# Sequence Changes in an Antibody Fv Against a Bacterial N-Acetyltransferase

The most distinctive feature of this site is an aspartate at the edge of a strand, next to a second aspartate in the adjoining loop. Together they give one corner of an otherwise mixed, partly greasy surface a strong negative charge. The target is an N-acetyltransferase from a Rhodospirillaceae bacterium, and the binder is an antibody Fv with a heavy chain (HC) and a light chain (LC). Structures and binding labels alike are computed, the labels from how well predicted interfaces score; nothing here is measured.

Target sequence: MDDTTIRVINDDTVVIANDNTTIGYATFEKASGTLSYIFVNPAFRRRGYGARLLAASEKEAKKPLKPAEPISPLGRKFFSIIAKV

Starting binder: VH: DVQLQESGPSLVKPSQTLSLTCSVTGDTLAVVLFSWIRKFPGNRLEYMGFVTLDGDTYYNPSLKSRISITRDTSKNQYYLDLNSVTTEDTATYYCANYSLYYWGQGTLVTVSA VL: DIVLTQSPATLSVTPGNSVSLSCRASQSVSTSLHWYQQKSHESPRLLIKYASTLVSGIPSRFSGSGSGTDFTLSINSVETEDFGMYFCQQKYSNPPTFGGGTKLEIK

Residues are numbered sequentially along each chain. The two acids are target Asp11 and Asp12. In the starting model, LC Lys49 pairs with Asp11 and LC Lys91 with Asp12, while HC Ser99 hydrogen-bonds to Asp12. HC Asp27 forms a salt bridge with target Arg7. Around these polar anchors, CDR-H1 and CDR-H2 cover target Tyr25, Thr27 and Tyr37, and LC Tyr50 lies over target Lys30 and Ala31. Each step below is compared with the working design, the best predicted binder so far.

## HC V32L and LC Y50N

If HC V32L and LC Y50N go ahead together, the working design is predicted to outperform the result by a wide margin. HC Val32, in CDR-H1, rests against target Tyr25, and LC Tyr50, in CDR-L2, covers target Lys30 and Ala31. Neither replacement settles into a reliable position in the model. Losing the tyrosine's broad ring may matter, but the pair cannot be separated.

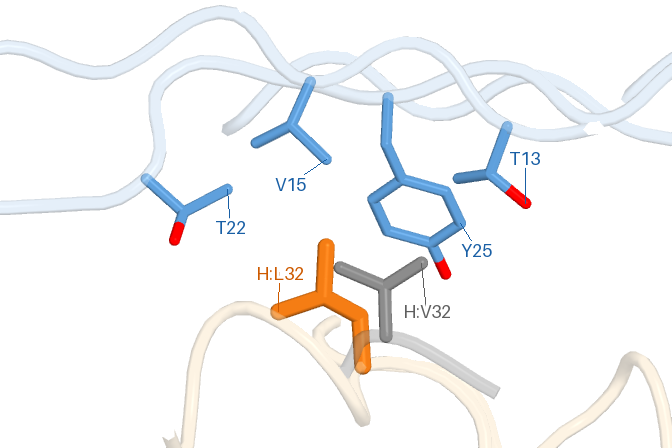
HC V32L near target Thr13, Val15, Thr22 and Tyr25, with the old side chain in gray, the new one in orange and the target in blue. Each close-up shows one of several predicted models, with close polar atoms joined by dashes; the text follows the consensus of the predictions, so the two can differ.

## HC L29S and HC D54F

Swapping in HC L29S and HC D54F is predicted to leave a weaker binder. In CDR-H1, Leu29 sits against target Asn20, whereas Ser29 hydrogen-bonds to target Arg7. In CDR-H2, Asp54 hydrogen-bonds to target Tyr25 and touches Phe39; Phe54 keeps both neighbors through packing alone. The likely cost is the lost polar bond or the lost leucine bulk, and this step cannot say which.

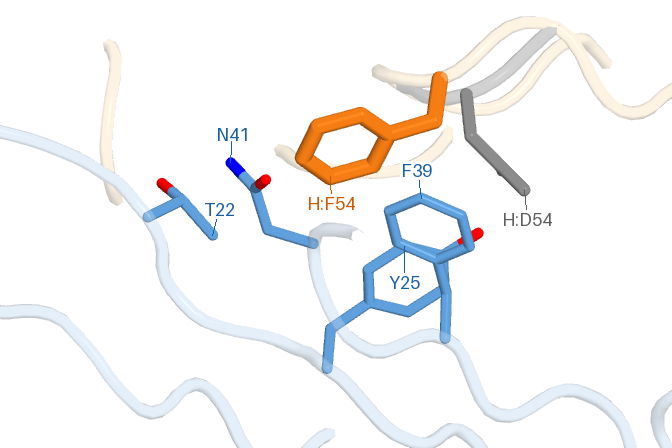
HC D54F near target Thr22, Tyr25, Phe39 and Asn41.

## LC S32F

In silico, the LC S32F variant's affinity declines sharply relative to the working design. LC Ser32, in CDR-L1, hydrogen-bonds to target Glu29. Phenylalanine cannot replace that bond, and its ring finds no dependable placement in the model. A large, nonpolar side chain probably suits this spot beside an acid poorly.

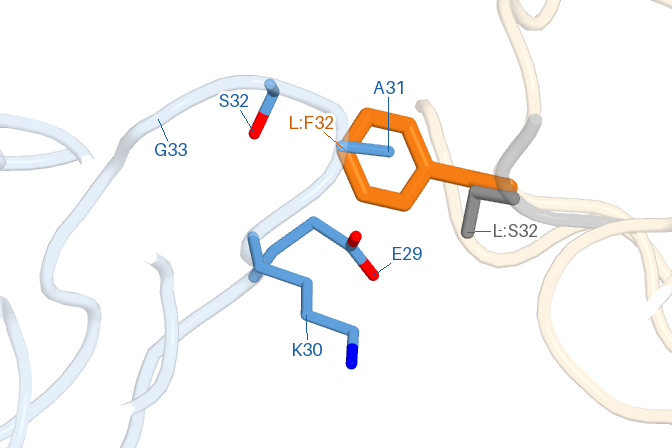
LC S32F, laid onto the earlier design's pose, near target Glu29, Lys30, Ala31, Ser32 and Gly33.

## HC F50M and LC N94K

HC F50M and LC N94K, made together, are predicted to improve binding, and both enter the working design. HC Phe50, in CDR-H2, packs against target Tyr37, a contact Met50 does not hold steadily in this model. LC position 94, in CDR-L3, has no lasting target contact before or after. HC Thr52 gains contact with target Tyr25. These contacts hardly explain the gain, and neither change can claim it alone.

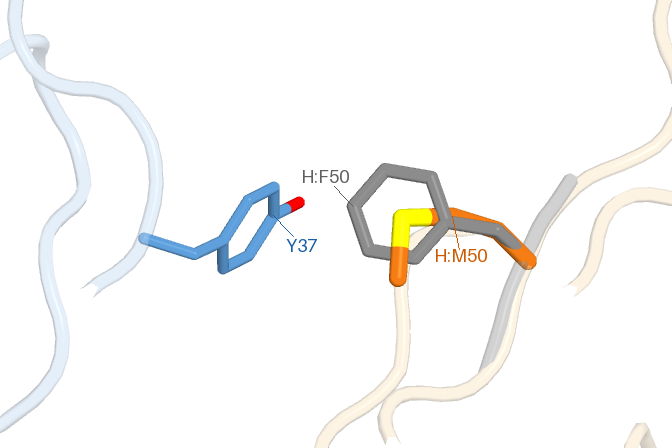
HC F50M near target Tyr37.

## LC Y50E

For binding to the target, LC Y50E is predicted to be detrimental. Tyr50 covers target Lys30 and Ala31; Glu50 gives up that packing and brings a negative charge close to target Glu29. Contacts from HC Thr52 to Tyr25 and from LC Tyr92 to Ala31 also disappear. Repulsion between like charges, added to the lost aromatic surface, is a reasonable inference.

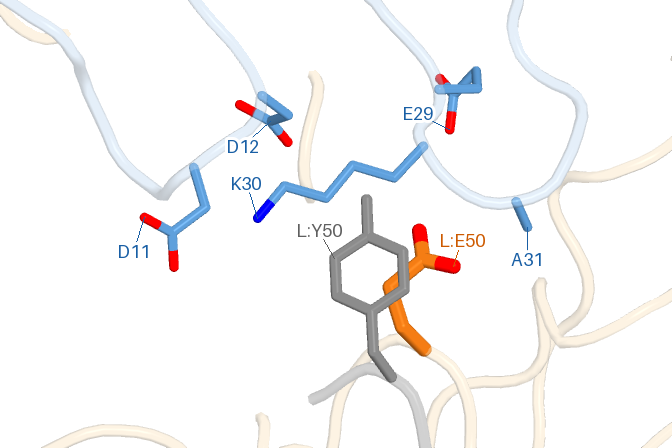
LC Y50E near target Asp11, Asp12, Glu29, Lys30 and Ala31.

## HC Y98K

If HC Y98K goes ahead, the working design is predicted to be matched, not surpassed, so the tyrosine stays. HC Tyr98, in CDR-H3, packs on target Asp12 and Thr27. Lys98 forms a salt bridge with Asp12 and still touches Thr27, while HC Tyr101 gains a hydrogen bond to Asp11. The new charge pairing probably does no more than offset the lost ring, perhaps because Asp12 already has a partner in LC Lys91.

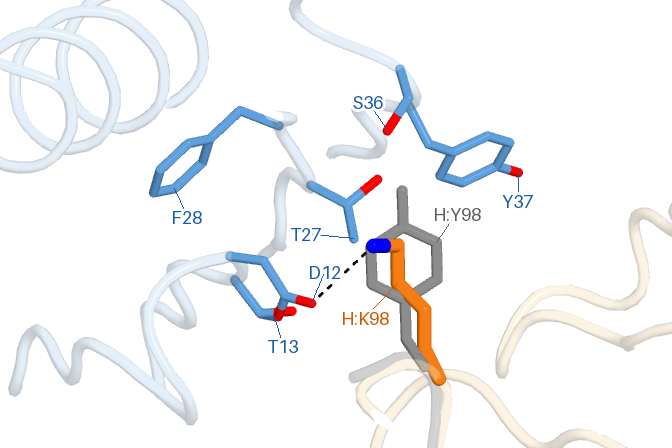
HC Y98K near target Asp12, Thr13, Thr27, Phe28, Ser36 and Tyr37.

## HC L29F and HC Y102H

Swapping in HC L29F and HC Y102H is predicted to leave an equally good binder, and neither is kept. HC Leu29 grazes target Val15, Ala17 and Thr22, while Phe29 packs on Thr21. HC Tyr102, at the end of CDR-H3, makes only slight contact with target Ile9, and His102 does likewise with Asn10. One nonpolar side chain replaces another at position 29, which may be why little changes, though opposing effects could also cancel.

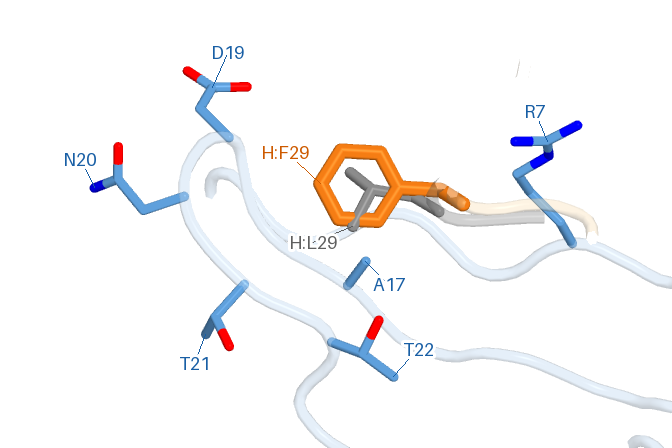
HC L29F near target Arg7, Ala17, Asp19, Asn20, Thr21 and Thr22.

## HC F34S

In silico, the HC F34S variant's affinity improves over the working design, and Ser34 is carried forward. Position 34 lies in CDR-H1 but has no steady target contact with either residue. The model even loses packing from HC Leu33 to target Tyr25 and Thr27, and from HC Thr52 to Tyr25. The contacts therefore do not explain the gain; any benefit would have to be indirect.

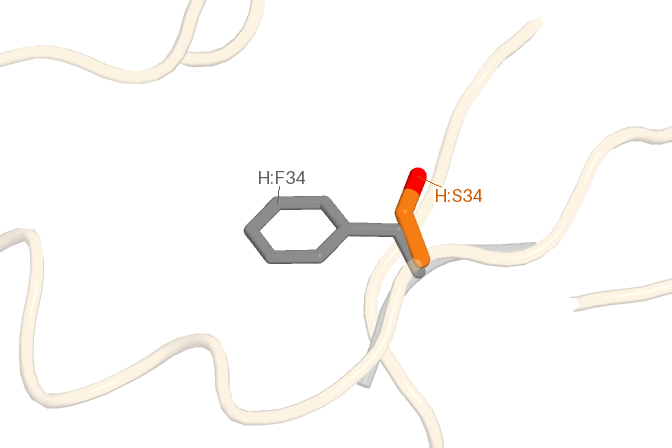
HC F34S, with no target residue close enough to be drawn.

## HC D27T

HC D27T is predicted to weaken binding. HC Asp27, in CDR-H1, forms a salt bridge with target Arg7. Thr27 only brushes that arginine. Threonine is polar but uncharged, so the loss of charge pairing is the simplest explanation.

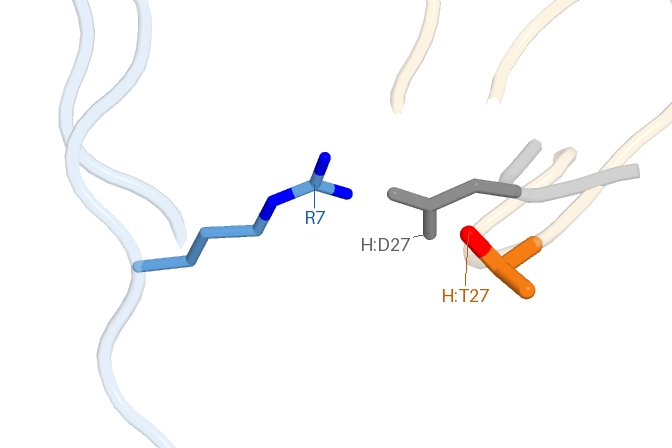
HC D27T near target Arg7.

## HC L53V and HC S99Q

For binding to the target, the pair HC L53V and HC S99Q is predicted to be strongly detrimental. HC Leu53, in CDR-H2, packs on target Thr22, while Val53 turns to Tyr25. In CDR-H3, Ser99 touches target Asn10 and hydrogen-bonds to Asp12; Gln99 keeps these and adds a hydrogen bond to Thr13. Elsewhere, HC Tyr98 loses Asp12 and Ser36, and LC Lys49 loses its hydrogen bond to Asn10. The longer glutamine may crowd its neighbors, but the two changes are not separated.

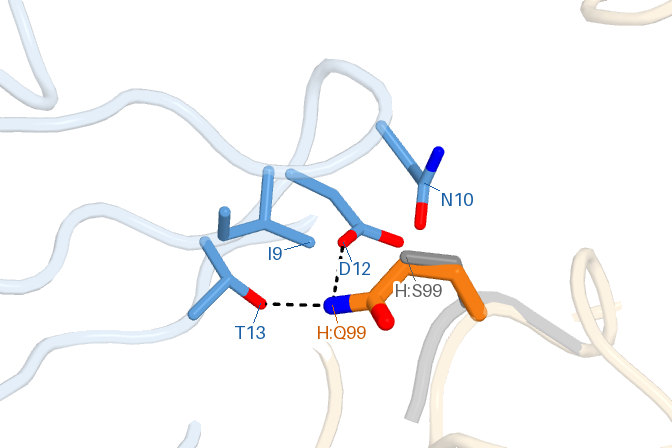
HC S99Q near target Ile9, Asn10, Asp12 and Thr13.

## HC D54V

If HC D54V goes ahead, the working design is predicted to be matched, and Asp54 remains. Val54 loses the hydrogen bond to target Tyr25 but keeps its packing on Phe39. HC Leu33 regains Tyr25 and Thr27, while hydrogen bonds from HC Tyr98 to Ser36 and LC Lys49 to Asn10 are lost. Nonpolar contact with Phe39 may compensate for the missing polar bond.

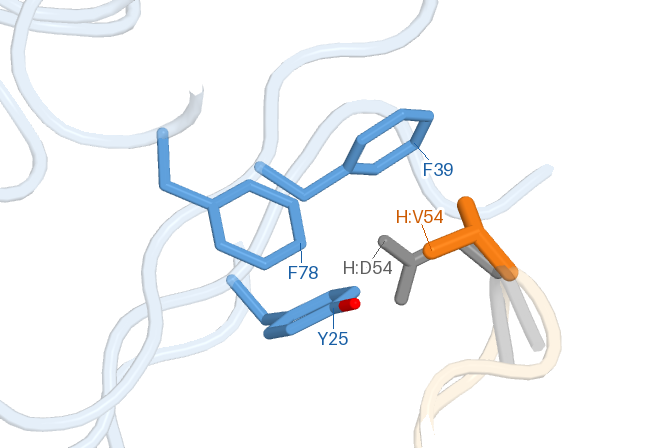
HC D54V near target Tyr25, Phe39 and Phe78.

## HC L29I and LC Y50I

Swapping in HC L29I and LC Y50I is predicted to leave a weaker binder. HC Leu29 packs on target Ala17 and Thr22; Ile29 keeps Ala17 but exchanges Thr22 for Arg7. LC Tyr50 packs on target Lys30, and Ile50 retains that while reaching Asp11. Isoleucine offers no aromatic ring beside the lysine, a plausible cost, though either change could be responsible.

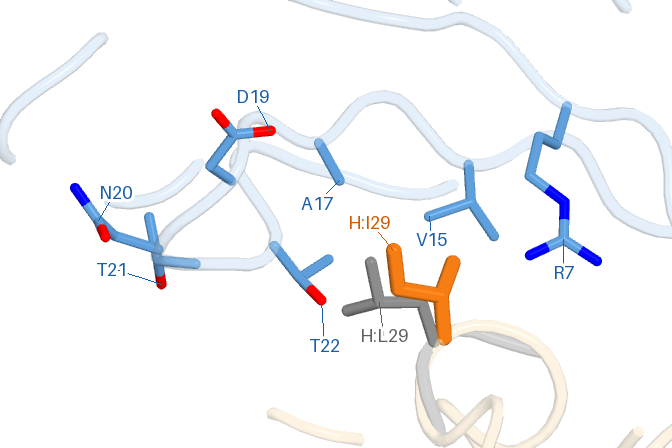
HC L29I near target Arg7, Val15, Ala17, Asp19, Asn20, Thr21 and Thr22.

## HC Y98Q

In silico, the HC Y98Q variant's affinity improves over the working design, which now takes up Gln98. Tyr98 packs on target Asp12, Thr27 and Tyr37 and hydrogen-bonds to Ser36. Gln98 instead hydrogen-bonds to Thr13 and packs on Thr13 and Thr27. HC Val32 moves from Val15 to Thr13, and HC Leu33 gains Tyr37. A neutral, polar side chain among threonines probably suits this place better than a bulky ring.

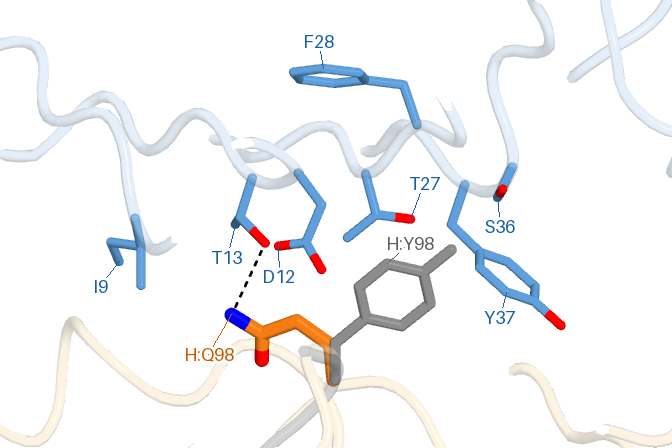
HC Y98Q near target Ile9, Asp12, Thr13, Thr27, Phe28, Ser36 and Tyr37.

## HC Q98Y and HC S99Q

HC Q98Y and HC S99Q together are predicted to weaken binding severely. Tyr98 returns to target Thr27 and Tyr37 without the bond to Thr13. Gln99 again contacts Asn10, Asp12 and Thr13, more than Ser99 does, so contact number does not account for the drop. Undoing the previous gain should cost something by itself; the size of the loss suggests, without proving, that Gln99 adds harm.

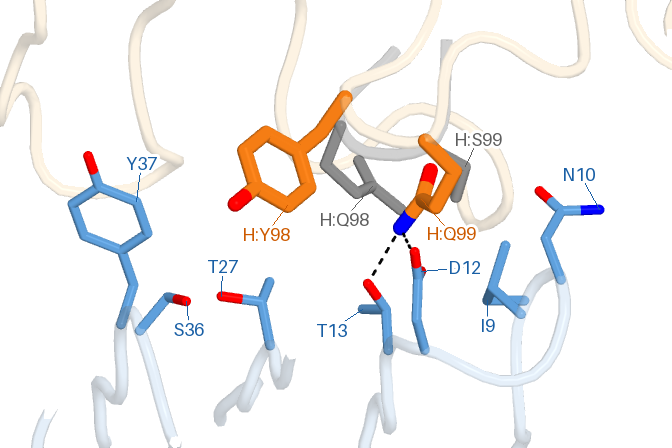
HC S99Q and HC Q98Y near target Ile9, Asn10, Asp12, Thr13, Thr27, Ser36 and Tyr37.

## LC V55M

For binding to the target, LC V55M is predicted to be neutral, and valine is retained. Position 55, in CDR-L2, has no steady target contact with either side chain. HC Asn97 and Ser99 gain hydrogen bonds to target Asn10 as LC Lys49 loses its own. Exchanging one nonpolar residue for another away from the target would be expected to matter little.

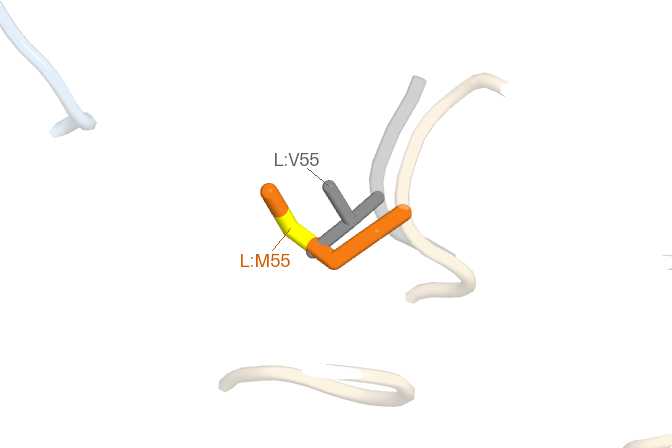
LC V55M, with no target residue close enough to be drawn.

## LC T31N

If LC T31N goes ahead, the working design is predicted to be matched, so Thr31 stays. In CDR-L1, both threonine and asparagine make only marginal contact with target Ala31. HC Ser99 gains a hydrogen bond to Asn10, while LC Lys49 loses one there and LC Tyr50 releases Ala31. Both side chains are small and polar, consistent with the flat result.

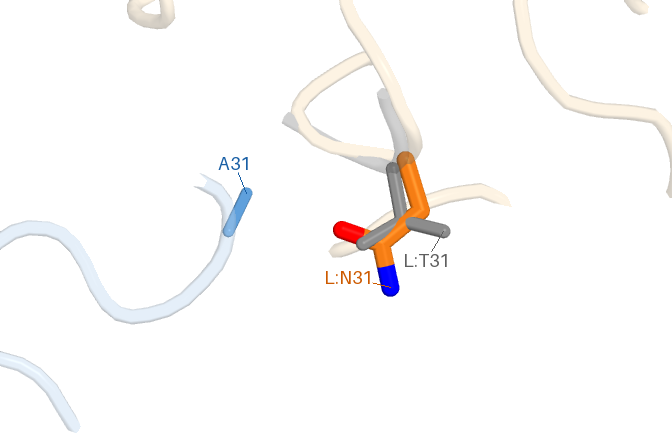
LC T31N near target Ala31.

## LC K91F

Swapping in LC K91F is predicted to leave a weaker binder. LC Lys91, in CDR-L3, forms a salt bridge with target Asp12; Phe91 packs on Glu29 instead. LC Lys49 also loses contacts with Asn10 and Asp11, although HC Asn97 and Ser99 gain hydrogen bonds to Asn10. Replacing a positive charge with a nonpolar ring beside acids is the likely fault.

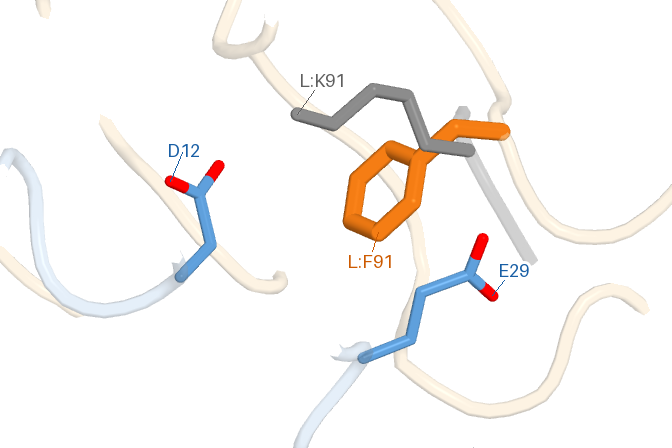
LC K91F near target Asp12 and Glu29.

## HC Q98F

In silico, the HC Q98F variant's affinity declines relative to the working design. Phe98 packs on target Asp12 and Thr27 but cannot hydrogen-bond to Thr13 as Gln98 does. HC Val32 also loses Thr13, HC Leu33 loses Tyr37, and LC Tyr50 loses Ala31. The missing polar bond is the most direct explanation.

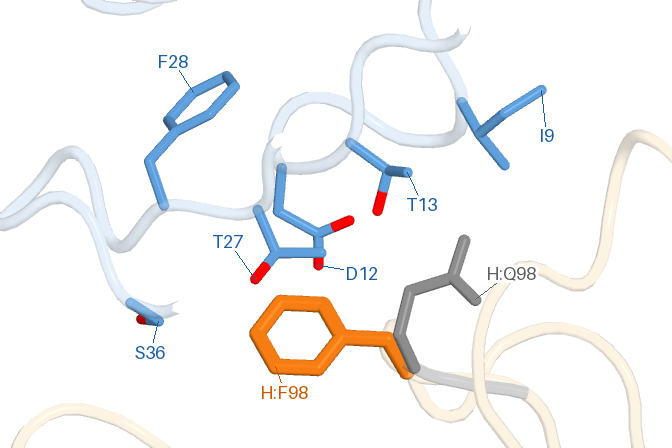
HC Q98F near target Ile9, Asp12, Thr13, Thr27, Phe28 and Ser36.

## The final design

The best predicted binder is the working design carrying HC F34S, F50M and Y98Q with LC N94K. It is predicted to be far better than the starting binder. In its final model, HC Met50 packs on target Tyr37 and LC Lys94 hydrogen-bonds to the same residue.

Final binder: VH: DVQLQESGPSLVKPSQTLSLTCSVTGDTLAVVLSSWIRKFPGNRLEYMGMVTLDGDTYYNPSLKSRISITRDTSKNQYYLDLNSVTTEDTATYYCANQSLYYWGQGTLVTVSA VL: DIVLTQSPATLSVTPGNSVSLSCRASQSVSTSLHWYQQKSHESPRLLIKYASTLVSGIPSRFSGSGSGTDFTLSINSVETEDFGMYFCQQKYSKPPTFGGGTKLEIK

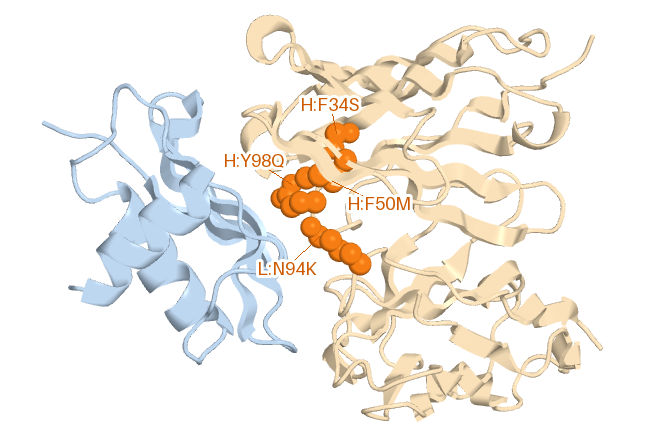
The whole final complex, with the target in pale blue, the binder in pale orange and the side chains that differ from the start as orange spheres.

## What this target wants from a binder

The predictions favor charges that match the site. Target Asp12 calls for a positive side chain at LC 91, and target Arg7 for a negative one at HC 27. LC Lys49 meets Asp11 throughout but is never varied, so its importance is only inferred. Near Glu29, a small hydroxyl at LC 32 is preferred to a large ring.

At HC 98, a neutral polar side chain that reaches Thr13 is favored: glutamine is predicted to surpass tyrosine and phenylalanine, while lysine merely equals tyrosine. Next to it, serine at HC 99 looks safest, since glutamine appears in two severe losses, each time with another change. LC 50 favors tyrosine over Lys30 and Ala31. Glutamate alone is predicted to be worse there, and asparagine and isoleucine fail only in combinations.

HC 54 tolerates valine, so its hydrogen bond to Tyr25 seems dispensable, while phenylalanine is tested only alongside L29S. At HC 29 a nonpolar residue is reasonable, but every trial there is paired. The gains with F34S and with F50M plus N94K are worth keeping, though their contacts give no firm rule. Above all, the predictions advise against judging a change by its number of contacts: Gln99 adds some and accompanies heavy losses, whereas Ser34 coincides with fewer and a better predicted binder.